# Side-chain replacements in a minibinder against a bacterial antibiotic biosynthesis monooxygenase

The binder covers a patch of β-strands on a bacterial antibiotic biosynthesis monooxygenase, together with the target's C-terminal tail. The surface mixes nonpolar side chains with charged ones. All structures and outcomes here come from computational prediction, and none has been measured in an assay.

Target sequence: MSVMVTITFPMASDEADRIVGENPHLLGAVRPLLEKHGGRFLFRLLGDGEFTDYDEYPSREAYAAFKAEAQPAIDAFEAALGVSSTDEVRDVVRLG

Starting binder, 63 residues: MSRIKVKLDDDGYILHVGKEGVVVENPDGEVVVFEKSLEDLDDEELARLLAERLREAKEAFSR

A model of the two together, with the target as the first chain:
């Protein structure tokens, strides 16, 4: 059963976009690992002073494997943003 | 553009509504994902779409 992973950053999305645009290697380090483990980006939701990325993975195990391999790149990404993200994993019944 | 989580009824369902799609979450934390741009919808069109998405998700959860 595939899973949806929500990843919430307590900062404005355009500020995160600015930092990533100034440091393109940060996304370049994470994206190939995400794709290697079957992840894909669905969409981003904007909140008041925060944003949440919605990703899908083929399984909980696939997401866990991604995190284990990508943790150094994720740590560098969050350090550059100046925030720590939080994630939640939910079972997907049907992808519409 | 503003994005919000919306609780539509007292059954404990949550709709995550963004300009790029809708996620319907049931009380058990399972989700159905609908990927489609919502940018060009007026309030009536959006309300009808969200009701349809909730109905479709409830059918999927019942299997």
């Amino acid at each position: 059963m595939s899973v949806m992973v929500t990843i919430t950053f307590p900062m404005a999305s355009d500020e995160a976009d600015r930092i990533v645009g100034e440091n393109p290697h940060l996304l370049g380090a994470v994206r190939p690992l995400l794709e290697k483990h079957g992840g894909r980006f669905l969409f981003r939701l904007l909140g008041d002073g925060e944003f949440t990325d919605y990703d899908e993975y083929p399984s909980r195990e696939a997401y866990a494997a991604f995190k284990a391999e990508a943790q150094p790149a994720i740590d560098a990404f969050e350090a550059a943003l100046g925030v720590s993200s939080t994630d939640e994993v939910r079972d997907v019944v049907r992808l519409g | 553009m503003s994005r919000i989580k919306v609780k539509l009824d007292d059954d404990g369902y949550i709709l995550h509504v963004g300009k790029e799609g809708v996620v319907v979450e049931n009380p058990d934390g399972e989700v159905v994902v609908f990927e489609k741009s919502l940018e060009d919808l007026d309030d009536e069109e959006l309300a009808r779409l969200l009701a349809e998405r909730l109905r479709e998700a409830k059918e999927a959860f019942s299997r």

Initially, the binder's fourth strand pairs with the target's tail, and its third strand rests on target Met4, Phe43 and Arg90. Each variant is made from, and compared with, the best design up to that point, called the working design.

(1) Glu25Trp replaces a third-strand glutamate that lies against target Arg90 and forms a salt bridge with it. The variant's predicted binding underperforms the working design. No reliable pose emerges, so its contacts are unknown. A bulky, neutral indole cannot supply the charge pair, which may explain the loss.

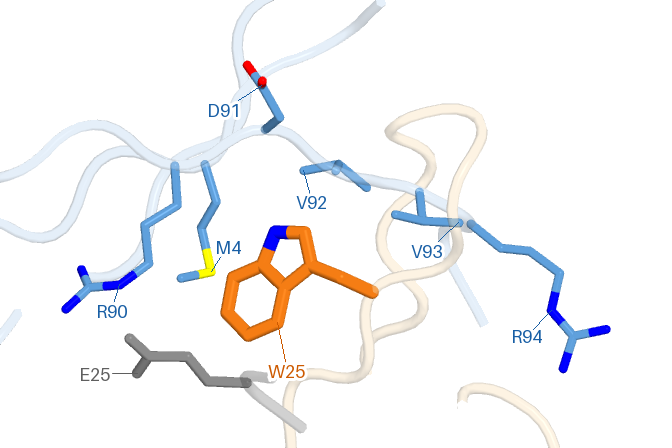
Glu25Trp, overlaid on the earlier pose near target Arg90, with the old side chain gray, the new one orange and target residues blue. Throughout, dashed lines are the polar contacts of just the one model drawn; the discussion ignores those that don't recur across predictions.

(2) Val31Ile enlarges a fourth-strand residue that sits against target Met4, Arg90 and Val92 and makes backbone hydrogen bonds with Asp91 and Val93. The replacement is predicted to weaken the interaction, and the binder cannot be placed with confidence. An extra carbon may crowd the site and disturb strand pairing.

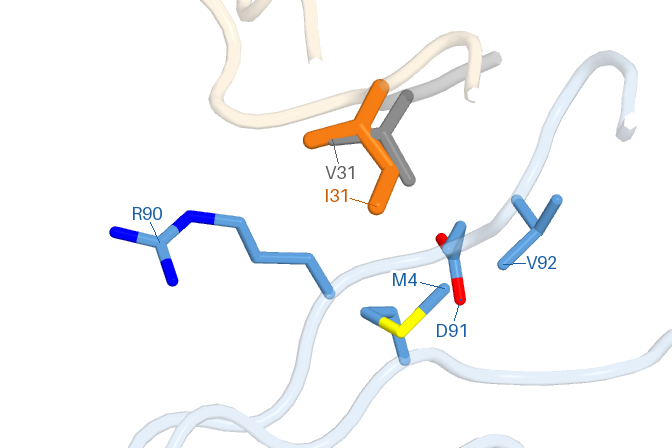
Val31Ile with target Met4, Arg90, Asp91 and Val92.

(3) Leu41Ala shortens a binder loop residue that has no persistent target contact. With it, computed binding comes out stronger than for the working design. Ala41 also stays clear of the target, but binder Arg3 gains a salt bridge to target Glu50 and a hydrogen bond to Thr52, and binder Glu30 no longer lies near the like-charged target Asp91. The effect is presumably indirect, perhaps a shift in how the binder sits. Ala41 is carried forward.

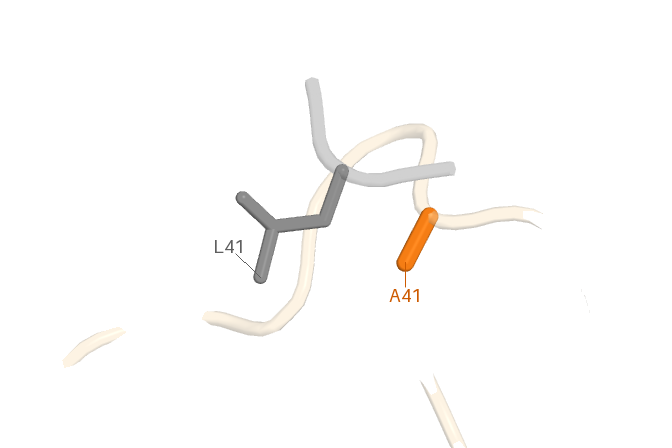
Leu41Ala, with no target residue close enough to draw.

(4) Val31Ile is now made in the Ala41 background, where the valine has the same packing partners and backbone bonds. Following this replacement, the target is expected to be bound far worse than by the working design, again without a dependable pose. The same direction in two backgrounds suggests a site closely fitted to valine.

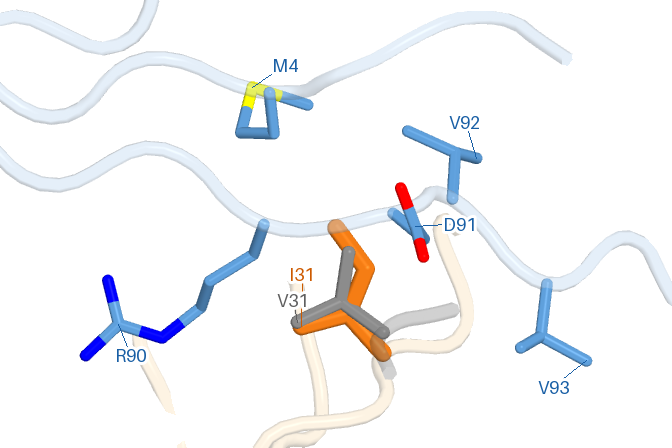
Val31Ile with target Met4, Arg90, Val92 and Val93.

(5) Val33Ile alters a fourth-strand residue that touches target Phe43 and Leu95 and hydrogen-bonds through its backbone to Arg94 and Gly96. Swapping in isoleucine yields a stronger predicted binder. Ile33 trades those contacts for packing against target Met4, Leu42 and Val92. Elsewhere, binder Arg3 loses its bonds to Glu50 and Thr52, and binder Val23 leaves target Tyr54. The longer side chain probably fills a nonpolar hollow well enough to offset these losses. Ile33 is retained.

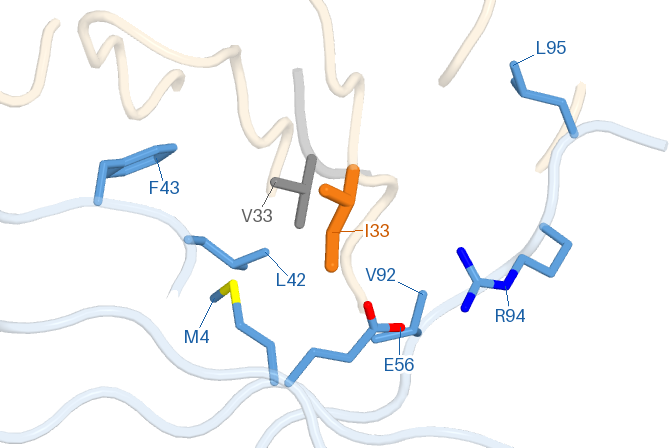
Val33Ile with target Met4, Leu42, Phe43, Val92 and Leu95.

(6) Lys5Glu, Lys19Pro and Ile33Val are made together. First-strand Lys5 grazes target Leu45 and Tyr54, loop residue Lys19 has no lasting contact, and Ile33 meets Met4, Leu42 and Val92. Modelled binding underperforms the working design. Glu5 makes no stable contact, Pro19 brushes Leu45, and Val33 returns to Leu95 and its backbone bonds with Arg94 and Gly96. Losing the isoleucine's packing is a plausible cause, given variant 5, though the other replacements may contribute.

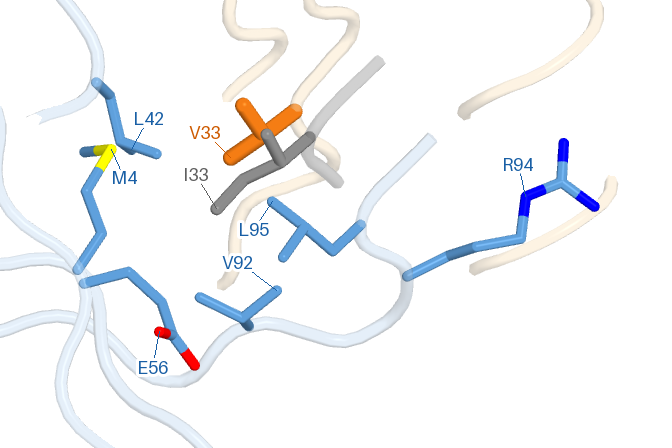
Ile33Val with target Met4, Leu42, Val92, Arg94 and Leu95.

(7) Val32Ile extends a fourth-strand residue lying against target Val93 and Leu95. It is predicted to weaken the interaction. Ile32 keeps both partners and adds none, while neighbouring Ile33 loses target Met4. The added bulk may nudge the strand out of position.

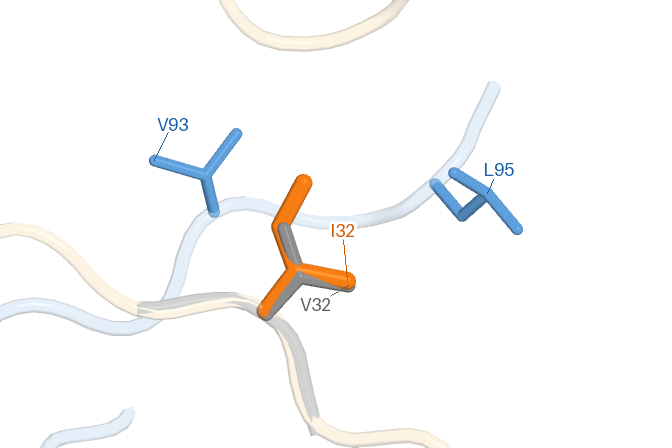
Val32Ile with target Val93 and Leu95.

(8) Arg63Gln changes the binder's last residue, which hydrogen-bonds to the backbone of target Gly96. With glutamine, predicted binding comes out stronger than for the working design. Gln63 holds no steady contact with the target, so the contacts do not explain the gain. Gln63 is kept.

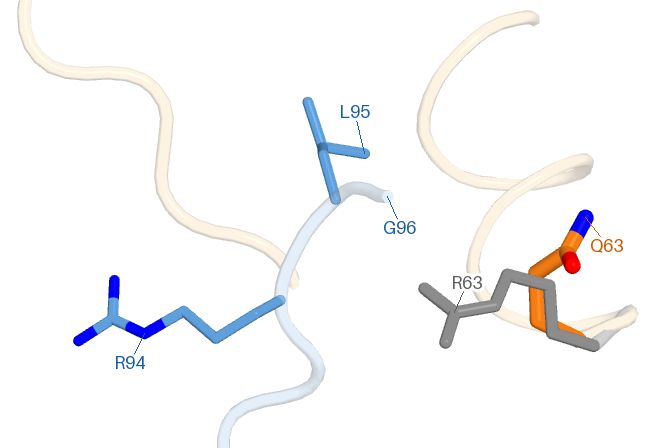
Arg63Gln with target Arg94, Leu95 and Gly96.

(9) Val23Ile enlarges a third-strand residue resting on target Met4 and Phe43. The target is then expected to be bound worse than by the working design. Ile23 also reaches target Tyr54, and binder Glu20 settles against Phe43, but Ile33 loses Met4. The two isoleucines may compete for space, at a cost that depends on the surrounding residues.

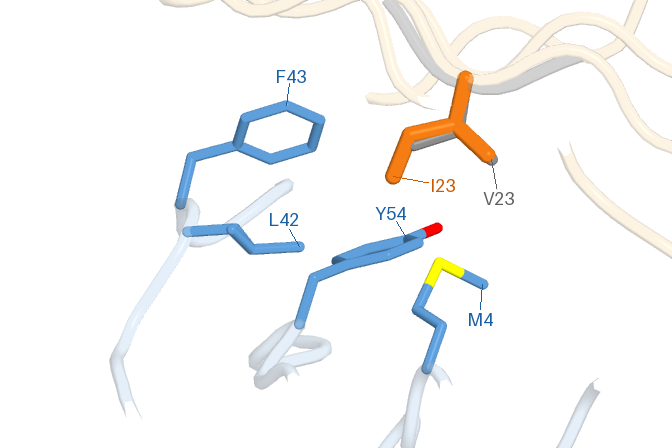
Val23Ile with target Met4, Leu42, Phe43 and Tyr54.

(10) Asp11Glu lengthens a second-strand residue with no regular target contact. The swap leaves an about equally good binder in the prediction. Glu11 keeps the charge and remains off the interface, which probably explains the tolerance, although binder Glu20 gains contact with target Phe43. The working design is unchanged.

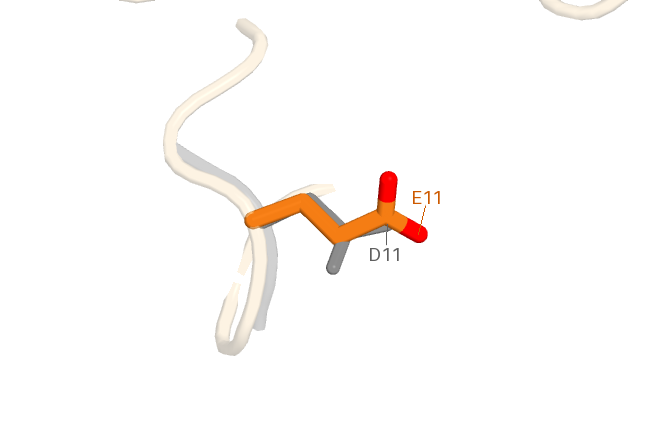
Asp11Glu, with no target residue within drawing range.

(11) Glu56Thr affects a residue of the binder's helix that only skims target Leu95. Computed binding underperforms the working design. Thr56 skims Leu95 too, but binder Ala60 loses its packing there, and binder Glu35 is no longer close to the target's own Glu56. Threonine is β-branched and suits helices poorly, so it may unsettle this end of the helix.

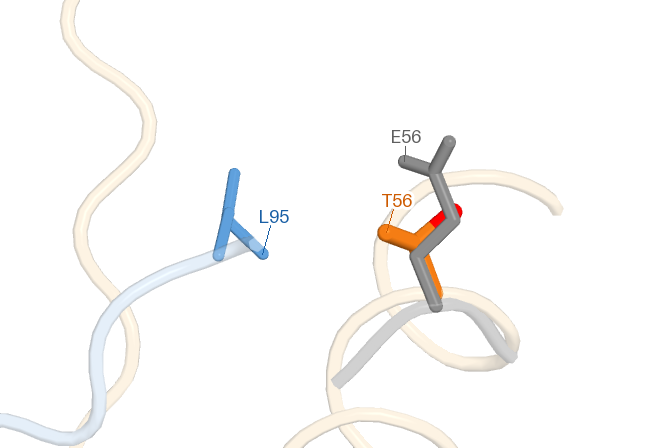
Binder Glu56Thr with target Leu95.

(12) Arg55Lys exchanges a helix residue that has no sustained target contact. The interaction is predicted to stay about the same. Lys55 likewise stays off the target and preserves the positive charge, so the interface probably senses little difference. Arg55 remains.

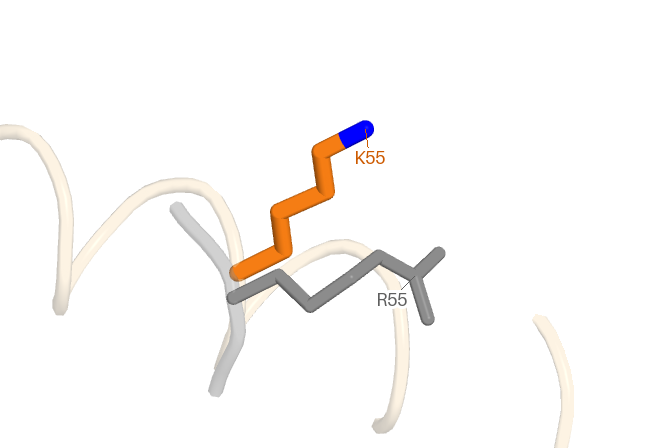
Arg55Lys, with no target residue near enough to show.

(13) Glu35Lys reverses the charge of a binder loop residue that forms a salt bridge with target Arg40 and lies near target Glu56. With lysine, modelled binding comes out weaker than for the working design. Lys35 rests against target Leu42, and the salt bridge is gone. Pairing with Arg40 appears to be worth more than relief from the nearby negative charge.

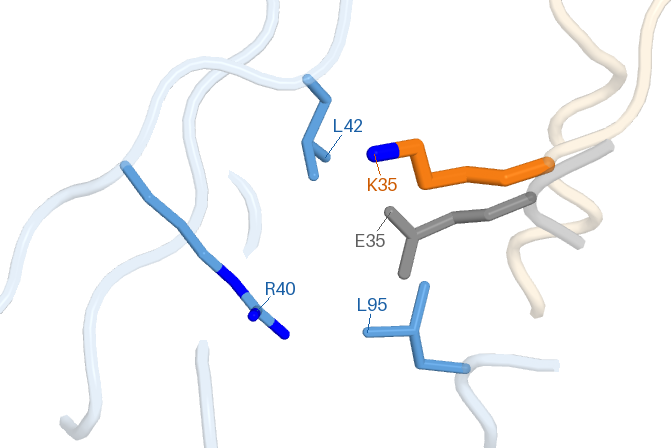
Glu35Lys with target Arg40, Leu42 and Leu95.

(14) Arg3Trp, Val17Met and Phe34Thr are combined. First-strand Arg3 lies against target Leu45, second-strand Val17 grazes it, and fourth-strand Phe34 rests on target Leu95. Following these replacements, the target is expected to be bound far worse, and no credible pose is found. Losing the aromatic cover of Leu95 or crowding Leu45 could be responsible, but the effects cannot be separated.

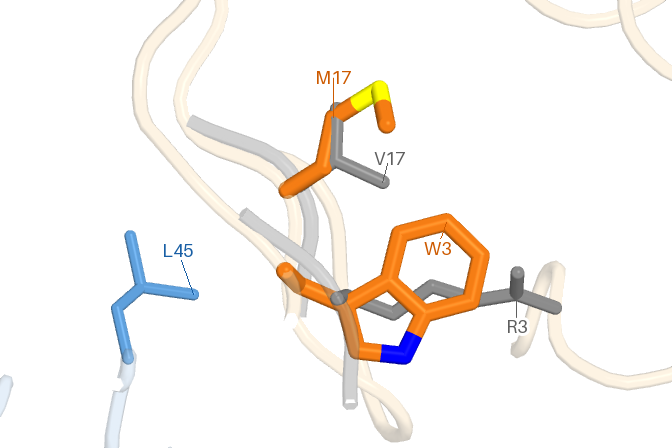
Arg3Trp and Val17Met with target Leu45.

(15) Glu35Leu puts a nonpolar side chain in place of the glutamate that pairs with target Arg40 near target Glu56. The swap leaves a much weaker predicted binder, with no well-defined pose. Like lysine, leucine cannot form the salt bridge, which supports a need for negative charge here. Why leucine fares worse than lysine is unclear.

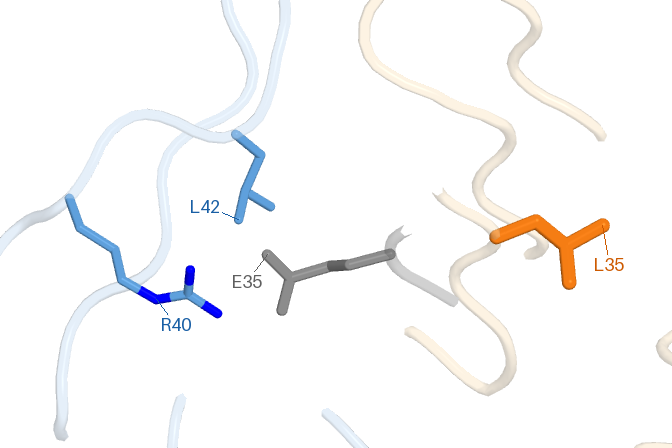
Glu35Leu, overlaid on the earlier pose, with target Arg40 and Leu42.

(16) Glu25Lys, Glu30Lys and Val32Ala are introduced together. Glu25 pairs with target Arg90, Glu30 lies against target Val93, and Val32 contacts Val93 and Leu95. Predicted binding falls far short of the working design, and the binder's placement is uncertain. Lys25 would face a like charge and Ala32 would offer less nonpolar surface, though no single replacement can be blamed.

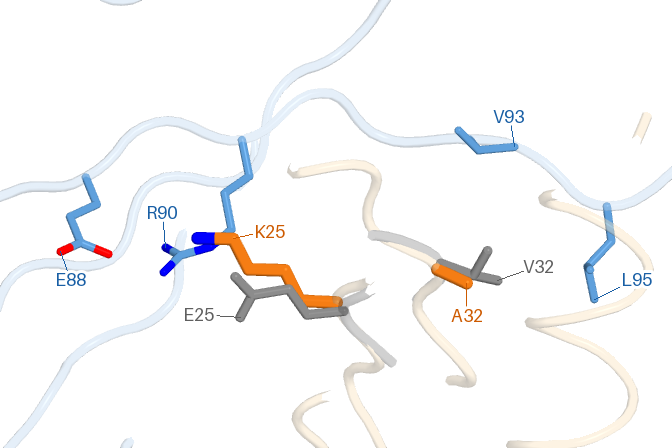
Glu25Lys and Val32Ala, overlaid on the earlier pose, with target Arg90, Val93 and Leu95.

(17) Gly12Asp, Glu20Gln and Val23Ile are combined. Second-strand Gly12 has no consistent target contact, loop residue Glu20 lightly touches target Leu42 and Phe43, and Val23 rests on Met4 and Phe43. Together they are predicted to strengthen the interaction. Asp12 stays off the target, Gln20 keeps the light contacts, and Ile23 again adds Tyr54. Binder Arg3 gains a hydrogen bond to target Tyr54, while Ile33 loses Met4 and meets target Glu56. Since Val23Ile alone was unfavorable, the gain probably depends on one or both companions; neutral glutamine may suit the nonpolar surface better than glutamate. All three are adopted.

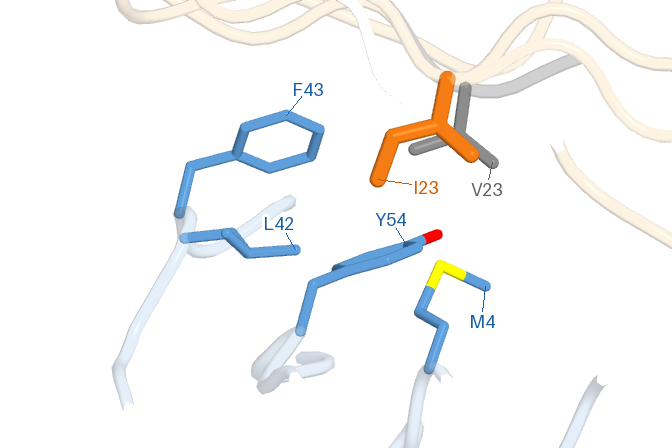
Val23Ile with target Met4, Leu42, Phe43 and Tyr54.

Variant 17 is the best design overall, carrying Gly12Asp, Glu20Gln, Val23Ile, Val33Ile, Leu41Ala and Arg63Gln. Its interface is modelled with confidence, and its predicted binding is far better than that of the starting binder.

Final sequence: MSRIKVKLDDDDYILHVGKQGVIVENPDGEVVIFEKSLEDADDEELARLLAERLREAKEAFSQ

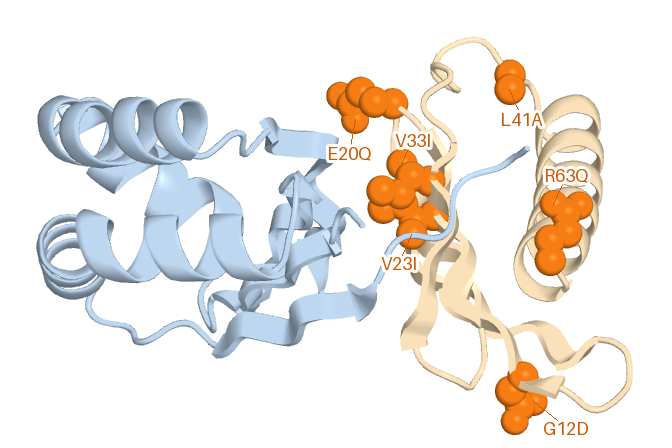
The final complex, with the target pale blue, the binder pale orange and side chains that differ from the start as orange spheres.

The predictions favor a binder whose fourth strand pairs with the target's tail and carries closely fitted nonpolar side chains. Valine is preferred at binder position 31, against target Met4 and Val92, and at 32, against Val93 and Leu95. Isoleucine is preferred at 33, where it reaches target Leu42 and Val92. Binder Phe34, Ala60 and Phe61 also cover the tail, while binder Arg3 and His16 hydrogen-bond to target Tyr54, although none of these was varied alone. Around this core, the predictions favor glutamates at binder positions 25 and 35, opposite target Arg90 and Arg40.

The changes to avoid are removing either salt bridge, adding bulk at binder position 31 or 32, and placing threonine at helix position 56. Isoleucine at binder position 23 is favored only in combination with the changes at 12 and 20. Away from steady target contact, charge-preserving replacements are tolerated at 11 and 55, and the predictions prefer alanine at 41 and glutamine at 63.